The starting design is a nanobody modelled against a TPM domain-containing protein from Luteibacter. All structures and binding effects here come from computation, not from experiment.

Target sequence: MMEMQRITTNLFGAWFQIGKQFPKSALDAIAASVAAGEKTHRGELRVAVESRLPFAAVTDGVTARDRAADLFAHLRVWDTEENCGVLLYVLLAEHRIEIVADRGIARKVSAAEWEAITSHMRDEFAKGHYREAVVTGVDEAGALLARHFPADGTPRTNELPDQPLLL

Starting nanobody: QVQLQESGGGLVQPGGSLRLSCAASGSIFGIYLTGWYRQAPGKQREQVATIYESGGTKYADSVKGRFTISRDNAKNTVYLQMNSLKPEDTAVYYCNAVVSLEEYTFELSWGQGTQVTVSS

Co-folded model of the target and the binder:
């Protein structure tokens, strides 16, 4: 049963990695990349990195995609004027990457384009380049947003926080 | 698009119970999760309970043991059974649904809200 393997993975797999791989300097670099991208587009990008799922969540059968859906709602990724929010979610213990987008940007971007981003991120993760993987995802998603929702000089309110959420 | 309609709110005495309903209609493909949020006057909207497609549930600490979320797939309806109600539970309660339209696309829909008032 994969449930027992997932329990073991989430208990022991990534606790020490998140502190080591995402120190304050890495979080600042990721936030800077998000902020820099927002100067080029009028979309919003939210980043969440989770070391492991809570024990109860694993035993209840919660998947990384369930968690991404929950974060999409809770972090207000849906709450943009043009439905152009993007969530980049990484579950370190299970080595899972989820990119999910609201309708406005999704209408303009193909599944193959999103898959290329996750593939590039996985390549960096496989090399142990955890900060670089997230920065790669942020930069490439930002480029897609800039292509389809370019900044137009109109003042706007920042709709989502730039700082990554550590869980 | 998914359209959500809440019902079941009202006035109740402390210690009482209410059952909220969230009926989904429209194009109901790939509903991934349904949740209940609440917003008290002067406060930010907060998560109360979530039920995932898998059947898994999540509750805010303030309602654990008193509130139960459940789903009737035949009616496309999600319920929030609220027992042992306290004045602190007074709020507008909103349901939402996250729909997976395709592999990389989510859509979130909100209901209009239903008022729950707990007063002696």
């Amino acid at each position: 049963m994969m449930e027992m393997q997932r329990i073991t993975t989430n208990l022991f797999g990534a606790w020490f990695q998140i502190g080591k791989q995402f120190p304050k300097s890495a979080l600042d670099a990721i936030a800077a990349s998000v902020a820099a991208g927002e100067k080029t587009h009028r979309g919003e990008l939210r980043v969440a990195v989770e070391s492991r799922l809570p024990f109860a969540a694993v035993t209840d059968g919660v998947t990384a995609r369930d968690r991404a859906a929950d974060l999409f709602a809770h972090l207000r990724v849906w709450d943009t004027e043009e439905n152009c929010g993007v969530l980049l979610y990484v579950l370190l213990a299970e080595h899972r990457i989820e990119i999910v987008a609201d309708r406005g940007i999704a209408r303009k971007v193909s599944a193959a384009e999103w898959e290329a981003i996750t593939s590039h991120m996985r390549d960096e993760f496989a090399k142990g380049h955890y900060r670089e993987a997230v920065v790669t995802g942020v930069d490439e998603a930002g480029a897609l947003l800039a292509r389809h929702f370019p900044a137009d000089g109109t003042p706007r309110t920042n709709e989502l926080p730039d700082q990554p959420l550590l869980l | 698009q998914v359209q959500l309609q809440e019902s079941g709110g009202g006035l109740v005495q402390p210690g009482g119970s209410l059952r909220l309903s969230c009926a989904a209609s429209g194009s109901i493909f790939g509903i991934y999760l349904t949740g209940w949020y609440r917003q008290a006057p002067g406060k930010q909207r907060e998560q109360v309970a979530t039920i995932y497609e898998s059947g898994g549930t999540k509750y805010a600490d303030s309602v654990k043991g008193r509130f139960t979320i459940s789903r009737d797939n035949a009616k496309n309806t999600v319920y929030l059974q609220m027992n042992s109600l306290k004045p602190e539970d007074t709020a507008v309660y909103y349901c939402n649904a996250v729909v997976s339209l395709e592999e990389y696309t989510f859509e979130l829909s909100w209901g209009q809200g239903t008022q729950v008032t707990v007063s002696s």

Numbering runs sequentially along each chain, without an antibody scheme. The binder's CDR3 lies along the target strand from Ile99 to Ala101, making backbone hydrogen bonds to Ala101 and reaching the surrounding helices. CDR1 and CDR2 sit against a helical face bearing the target's Arg65, Asp66, Ala69 and Asp70. Each step mutates the parent, meaning the best design so far.

Would p.Thr57Ile strengthen the binder's predicted grip? No, the computed grip weakens sharply, and the parent stays. This CDR2 residue only grazes the target's Asp60, before and after. Isoleucine replaces a hydroxyl with hydrocarbon, but the contacts do not explain so large a loss.

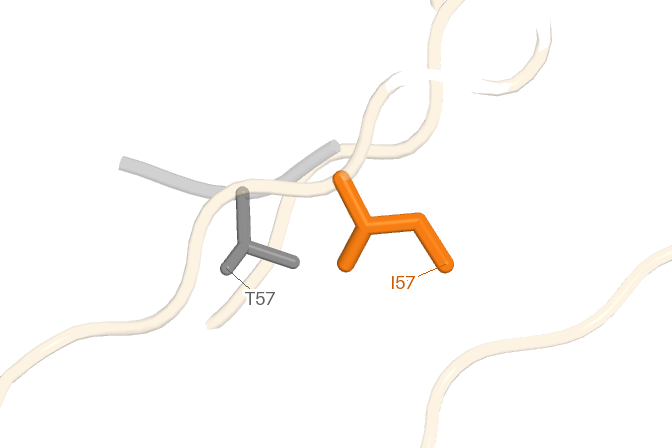
The p.Thr57Ile site, with the old side chain gray and the new one orange; target residues, blue in close-ups, are too distant to be drawn here. Here and below, any dashes link polar atoms that lie close in one sampled model; the text goes by what most predictions agree on, which may be fewer bonds.

Suppose p.Gly56Ala were introduced. What would happen to predicted binding? It would likely improve, and this variant becomes the parent. In CDR2, glycine hardly reaches the target's Asp60, whereas alanine rests against it. The added methyl group may fill a small gap, and it may also steady the loop.

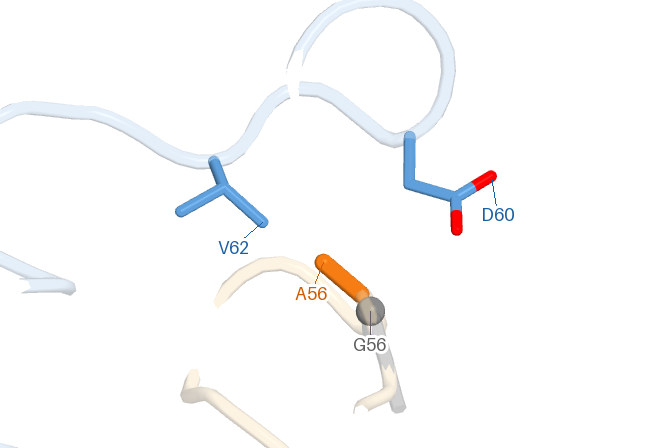
The p.Gly56Ala site with target Asp60 and Val62.

Is the p.Leu108Tyr variant a weaker or stronger partner in the model? Weaker, it appears, so it is dropped. In CDR3, leucine lies against the target's Ala73 and Trp78, and tyrosine adds Phe72. Elsewhere, binder Tyr32 trades a hydrogen bond to target Asp66 for one to Arg65, and Tyr52 replaces Gln47 as the binder's hydrogen-bond partner for target Asp70. The larger ring may unsettle the fit despite touching more.

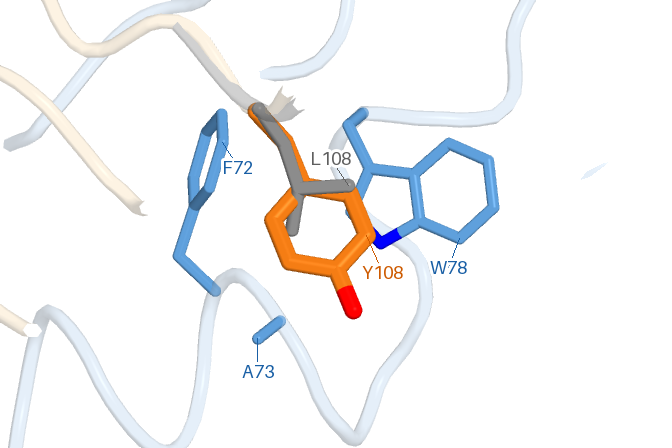
The p.Leu108Tyr site with target Phe72, Ala73 and Trp78.

If p.Tyr32Met were the only difference from the parent, would predicted binding remain the same? No, it would increase, and the mutation is kept. The CDR1 tyrosine touches the target's Arg65, Asp66 and Ala69 and hydrogen-bonds to Asp66. Methionine touches only Arg65, while binder Tyr52 gains packing and a hydrogen bond with target Asp70, which binder Gln47 releases. A slimmer, flexible side chain may let the loops settle better, though the contacts alone do not establish this.

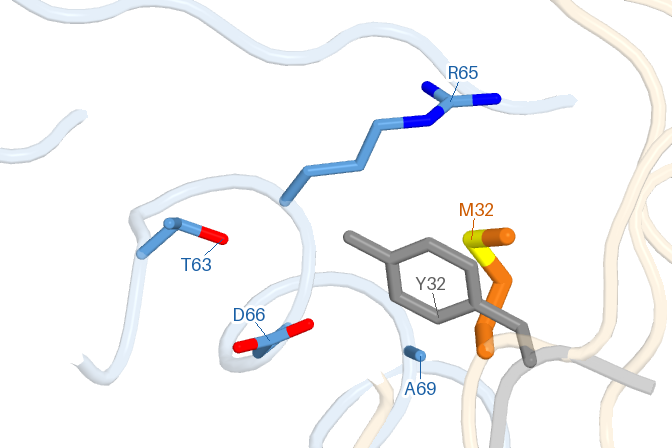
The p.Tyr32Met site with target Thr63, Arg65, Asp66 and Ala69.

Would p.Leu101Phe tighten the modelled grip? No, predicted binding stays roughly where it was, and the parent is unchanged. The CDR3 leucine leans on the target's Arg103, which phenylalanine merely brushes, while binder Phe106 picks up target Ala68. The ring seems to find no useful surface of its own.

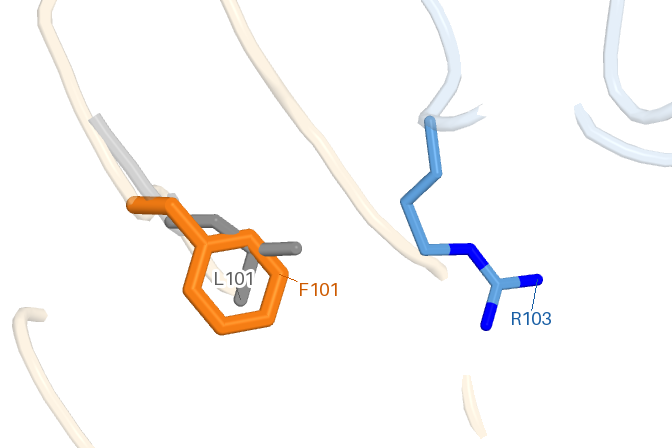
The p.Leu101Phe site with target Arg103.

Suppose p.Phe106Gln + p.Leu108Tyr were introduced. What would the model expect of binding? Probably little change at all, so neither is kept. At CDR3 position 106, glutamine loses the ring's packing on target Arg65 and Ala69 but keeps Phe72 and Val100. It also adds hydrogen bonds to the backbone of target Ala101 and Arg103. Binder Tyr108 covers target Ala73 and Trp78 as leucine does, and binder Glu53 gains a salt bridge to target Arg65. New polar contacts may offset the lost packing.

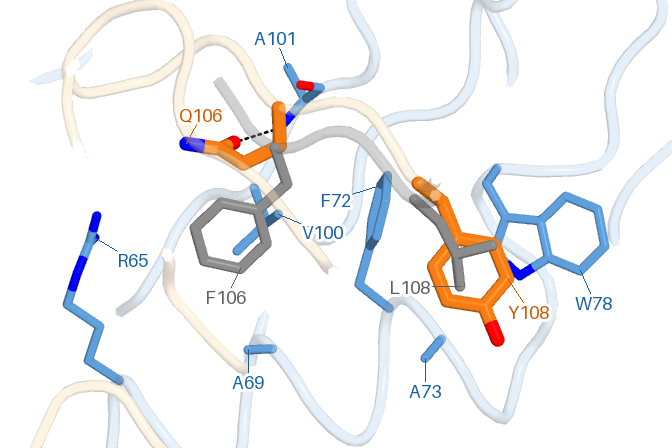
The p.Phe106Gln + p.Leu108Tyr sites with target Arg65, Ala69, Phe72, Ala73, Trp78, Val100 and Ala101.

Is the p.Leu33Tyr variant predicted to be a weaker or stronger partner? Apparently neither, and the parent stands. In CDR1, leucine sits on the target's Ala69 and Asp70. Tyrosine extends along that helix to Ala73 and His74, hydrogen-bonding to the histidine. The longer reach brings no computed benefit, perhaps because the new bond only replaces one to water.

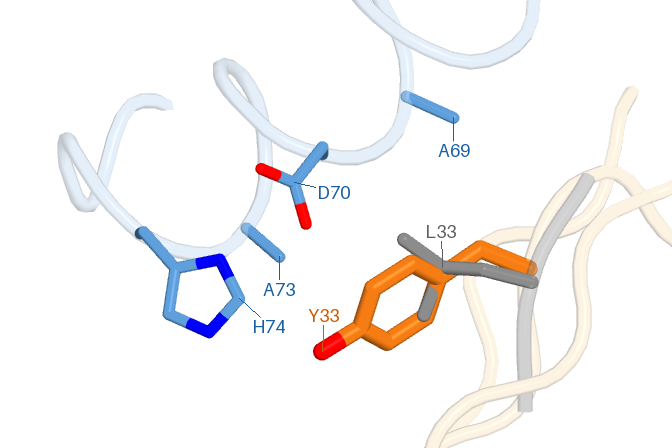
The p.Leu33Tyr site with target Ala69, Asp70, Ala73 and His74.

If p.Tyr104Leu were the only change, would computed binding remain the same? No, it would decrease, so tyrosine stays. Its ring, in CDR3, nestles among the target's Ile99, Ala111, Trp114 and Glu115, with a hydrogen bond to Glu115. Leucine retains only Trp114 and the backbone bond to target Ala101. It is probably too small to fill this largely hydrophobic pocket.

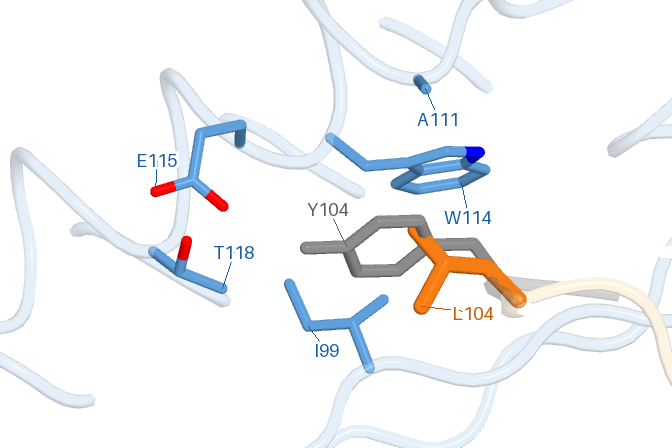
The p.Tyr104Leu site with target Ile99, Ala111, Trp114, Glu115 and Thr118.

Would p.Leu101Met + p.Leu108Asp strengthen the predicted hold? No, the pair weakens it in the model and is discarded. Binder Met101 has no lasting target contact, giving up leucine's contact with Arg103. Binder Asp108 keeps target Trp78 but loses Ala73. A carboxylate beside this nonpolar patch is a plausible cost, although either mutation could contribute.

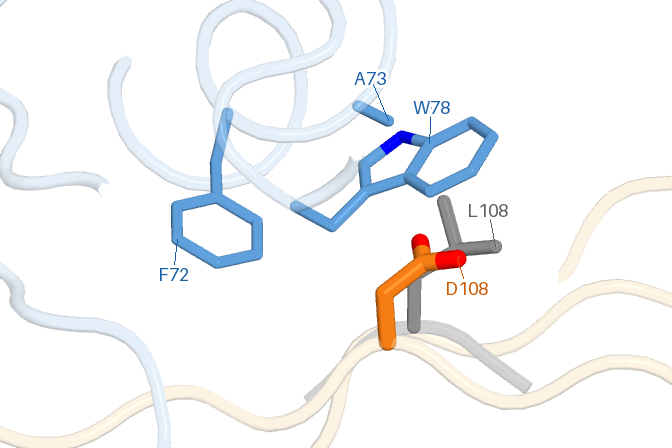
The p.Leu108Asp site with target Phe72, Ala73 and Trp78.

Suppose p.Ser100Val were introduced. How would predicted binding respond? It would probably weaken, so the parent remains. The CDR3 serine hydrogen-bonds to the target's Arg65, which valine only skims. Binder Glu103 also loses its backbone bond to that arginine, and binder Tyr104 loses packing on target Glu115. Despite a new salt bridge from binder Glu53 to target Arg65, the branched side chain may disturb how the loop sits.

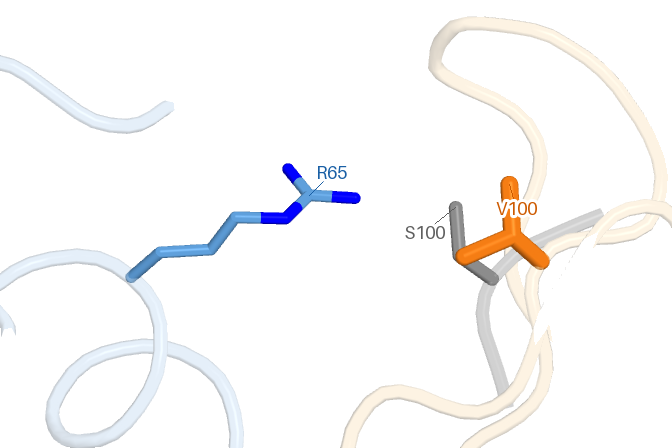
The p.Ser100Val site with target Arg65.

Is the p.Glu103Ser + p.Tyr104Phe variant a weaker or stronger partner by prediction? Apparently neither, and it is set aside. Binder Ser103 keeps the backbone bond to target Arg65 and removes a negative charge near target Glu115. Binder Phe104 fills the same pocket as tyrosine without the hydrogen bond to Glu115. The two effects could cancel, or both could be minor.

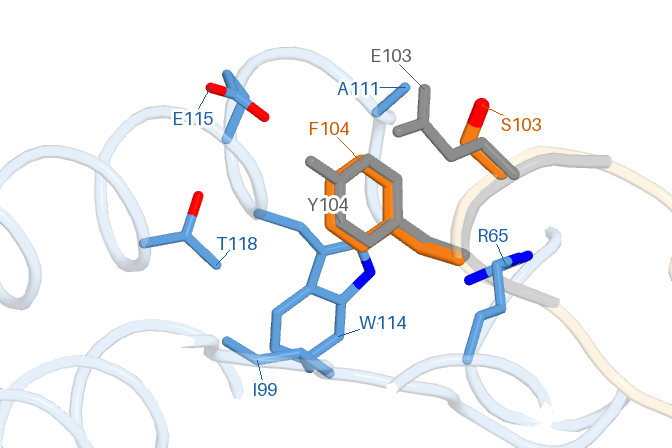
The p.Glu103Ser + p.Tyr104Phe sites with target Arg65, Ile99, Ala111, Trp114 and Glu115.

If p.Phe29Leu + p.Ser100Ala were the only differences, would predicted binding remain the same? No, it would increase, and both pass into the new parent. CDR1 position 29 has no persistent target contact with either side chain. Binder Ala100 gives up serine's hydrogen bond and just brushes target Arg65. The contacts do not explain the gain, and neither mutation can take sole credit. The serine bond does appear dispensable, which suggests that valine's problem is its bulk or branching.

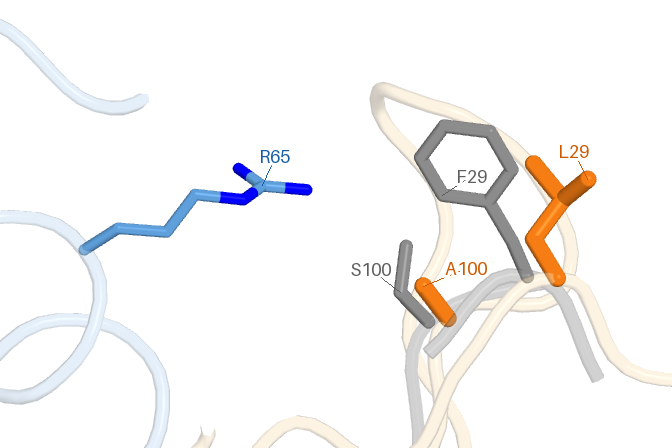
The p.Phe29Leu + p.Ser100Ala sites with target Arg65.

Would p.Tyr104Phe alone strengthen the modelled grip? No, computed binding stays about level, and tyrosine is retained. Phenylalanine preserves the contacts with target Ile99, Ala111 and Trp114 and the backbone bond to Ala101. It rests against target Glu115 instead of hydrogen-bonding to it. Set beside the leucine result, this suggests that the ring matters more than its hydroxyl.

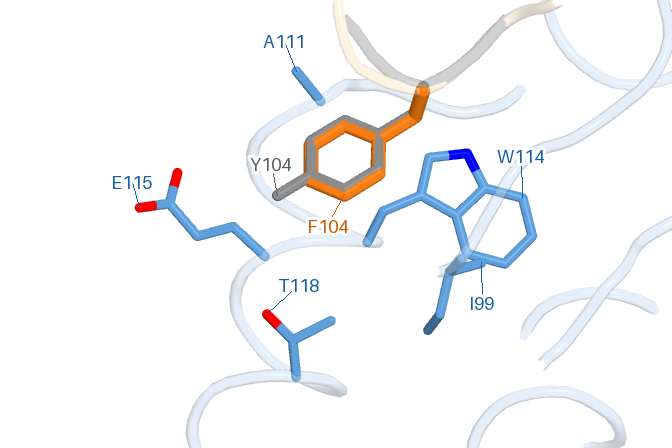
The p.Tyr104Phe site with target Ile99, Ala111, Trp114, Glu115 and Thr118.

Suppose p.Ser54Asp + p.Phe106Trp were introduced. What would happen to computed binding? It would probably weaken greatly, and neither is kept. In CDR2, Ser54 hydrogen-bonds to the target's Asp66 and Gly61 backbone. Aspartate trades these bonds for one to target Thr63 and brings a negative charge close to Asp66. Binder Trp106 keeps phenylalanine's contacts and adds target Ala68, while binder Glu103 loses its backbone bond to target Arg65. Charge repulsion and crowding by the larger ring are both possible causes.

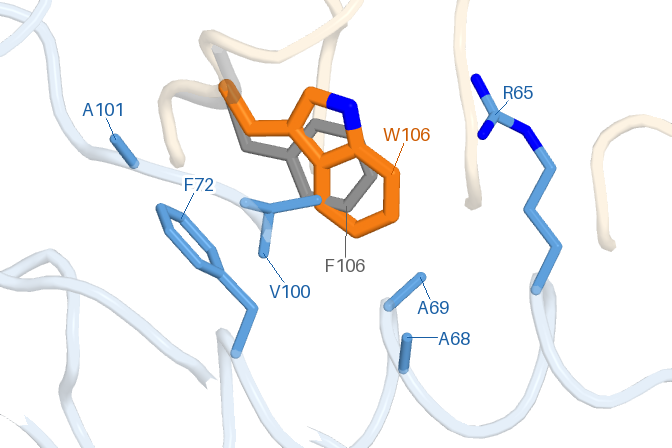
The p.Phe106Trp site with target Arg65, Ala68, Ala69, Phe72, Val100 and Ala101.

Is the p.Thr57Ile + p.Tyr104Phe variant expected to be a weaker or stronger partner? Apparently neither, so the parent carries on. Binder Ile57 loses threonine's faint contact with target Asp60, and binder Phe104 again fills the pocket by target Trp114. The heavy predicted penalty for isoleucine in the first step does not recur. It may depend on the surrounding sequence, but the contacts do not show how.

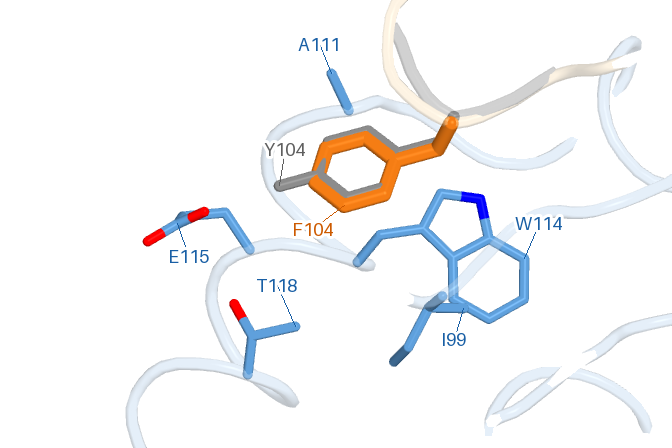
The p.Tyr104Phe site in the double mutant, with target Ile99, Ala111, Trp114 and Glu115.

If p.Thr105Tyr were the only difference, would modelled binding remain the same? Yes, roughly, and the mutation is not adopted. The CDR3 threonine touches the target's Ala106. Tyrosine also spreads over target Asp102, Arg103 and Arg107, hydrogen-bonding to the last. However, target Arg103 loses its packing with binder Leu101 and its salt bridge with binder Glu107, so the gains may simply replace existing contacts.

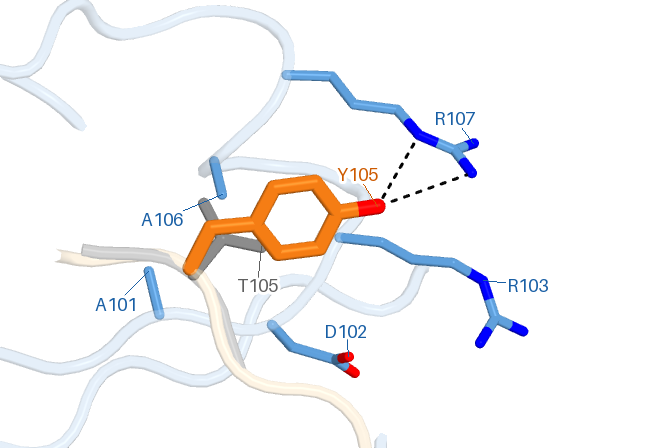
The p.Thr105Tyr site with target Asp102, Arg103, Ala106 and Arg107.

Would p.Leu33Val strengthen the predicted grip? No, it stays much as it was, and leucine remains. The shorter valine keeps target Ala69 and lets go of Asp70. With tyrosine also neutral, this CDR1 position seems tolerant of different sizes, and contact with Ala69 is common to all three.

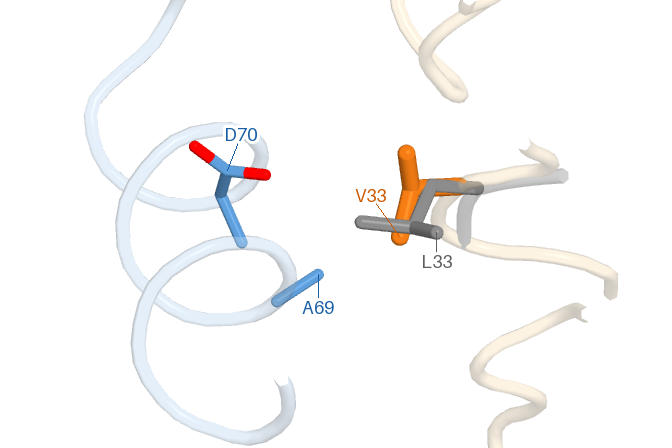
The p.Leu33Val site with target Ala69 and Asp70.

Suppose p.Ser54His + p.Phe106Gln were introduced. What would become of predicted binding? It would probably weaken, and the parent is kept. Binder His54 makes no stable contact, forfeiting the bonds to target Gly61 and Asp66. Binder Gln106 holds target Ala69, Val100 and the Ala101 backbone but loses Arg65 and Phe72, and the binder shifts on the target. Because glutamine is tolerated in an earlier pair, the loss of Ser54 is a reasonable suspect, though this step does not isolate it.

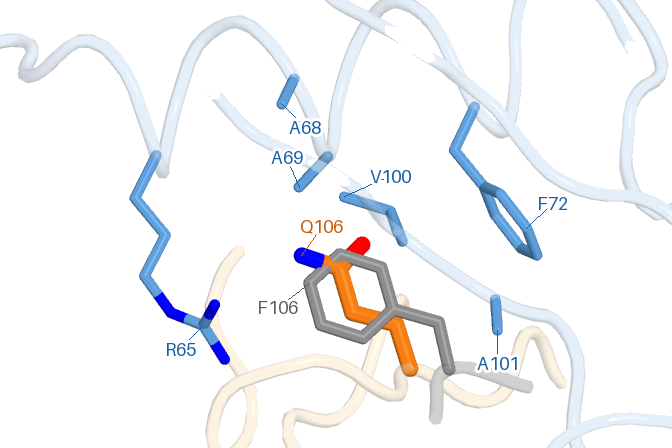
The p.Phe106Gln site with target Arg65, Ala68, Ala69, Phe72, Val100 and Ala101.

The best design overall carries p.Phe29Leu + p.Tyr32Met + p.Gly56Ala + p.Ser100Ala. It is predicted to bind far better than the starting nanobody, with a confidently modelled interface.

Final nanobody: QVQLQESGGGLVQPGGSLRLSCAASGSILGIMLTGWYRQAPGKQREQVATIYESGATKYADSVKGRFTISRDNAKNTVYLQMNSLKPEDTAVYYCNAVVALEEYTFELSWGQGTQVTVSS

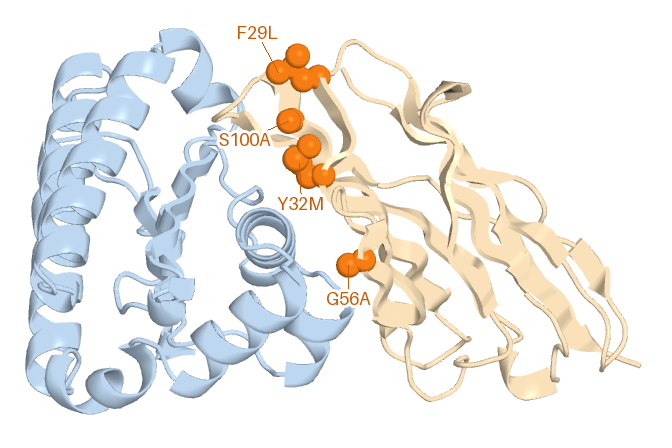
The final complex, with the target pale blue, the binder pale orange and side chains that differ from the start as orange spheres.

The predictions favor a CDR3 whose backbone pairs with target Ala101 at binder positions 104 and 106. Position 104 wants an aromatic ring, tyrosine or phenylalanine, against target Ile99, Ala111 and Trp114. Phenylalanine suits position 106, between target Arg65, Ala69, Phe72 and Val100, although glutamine is tolerated in one combination. Leucine suits position 108, over target Ala73 and Trp78. Binder Leu101 and Glu107 engage target Arg103 through packing and a salt bridge.

On the helical face, the models favor small residues in CDR2: serine at 54, bonding to target Gly61 and Asp66, and alanine at 56, which ends up against target Val62. Binder Tyr52 hydrogen-bonds to target Asp70. Methionine is preferred to tyrosine at binder position 32, and alanine at 100 does well alongside leucine at 29.

The predictions argue against leucine at binder position 104, valine at 100 and tyrosine alone at 108. With less certainty, since these come from paired mutations, they disfavor aspartate at 108, aspartate or histidine at 54 and tryptophan at 106. Larger rings at 33, 101 and 105 bring no computed gain, even where they touch more of the target.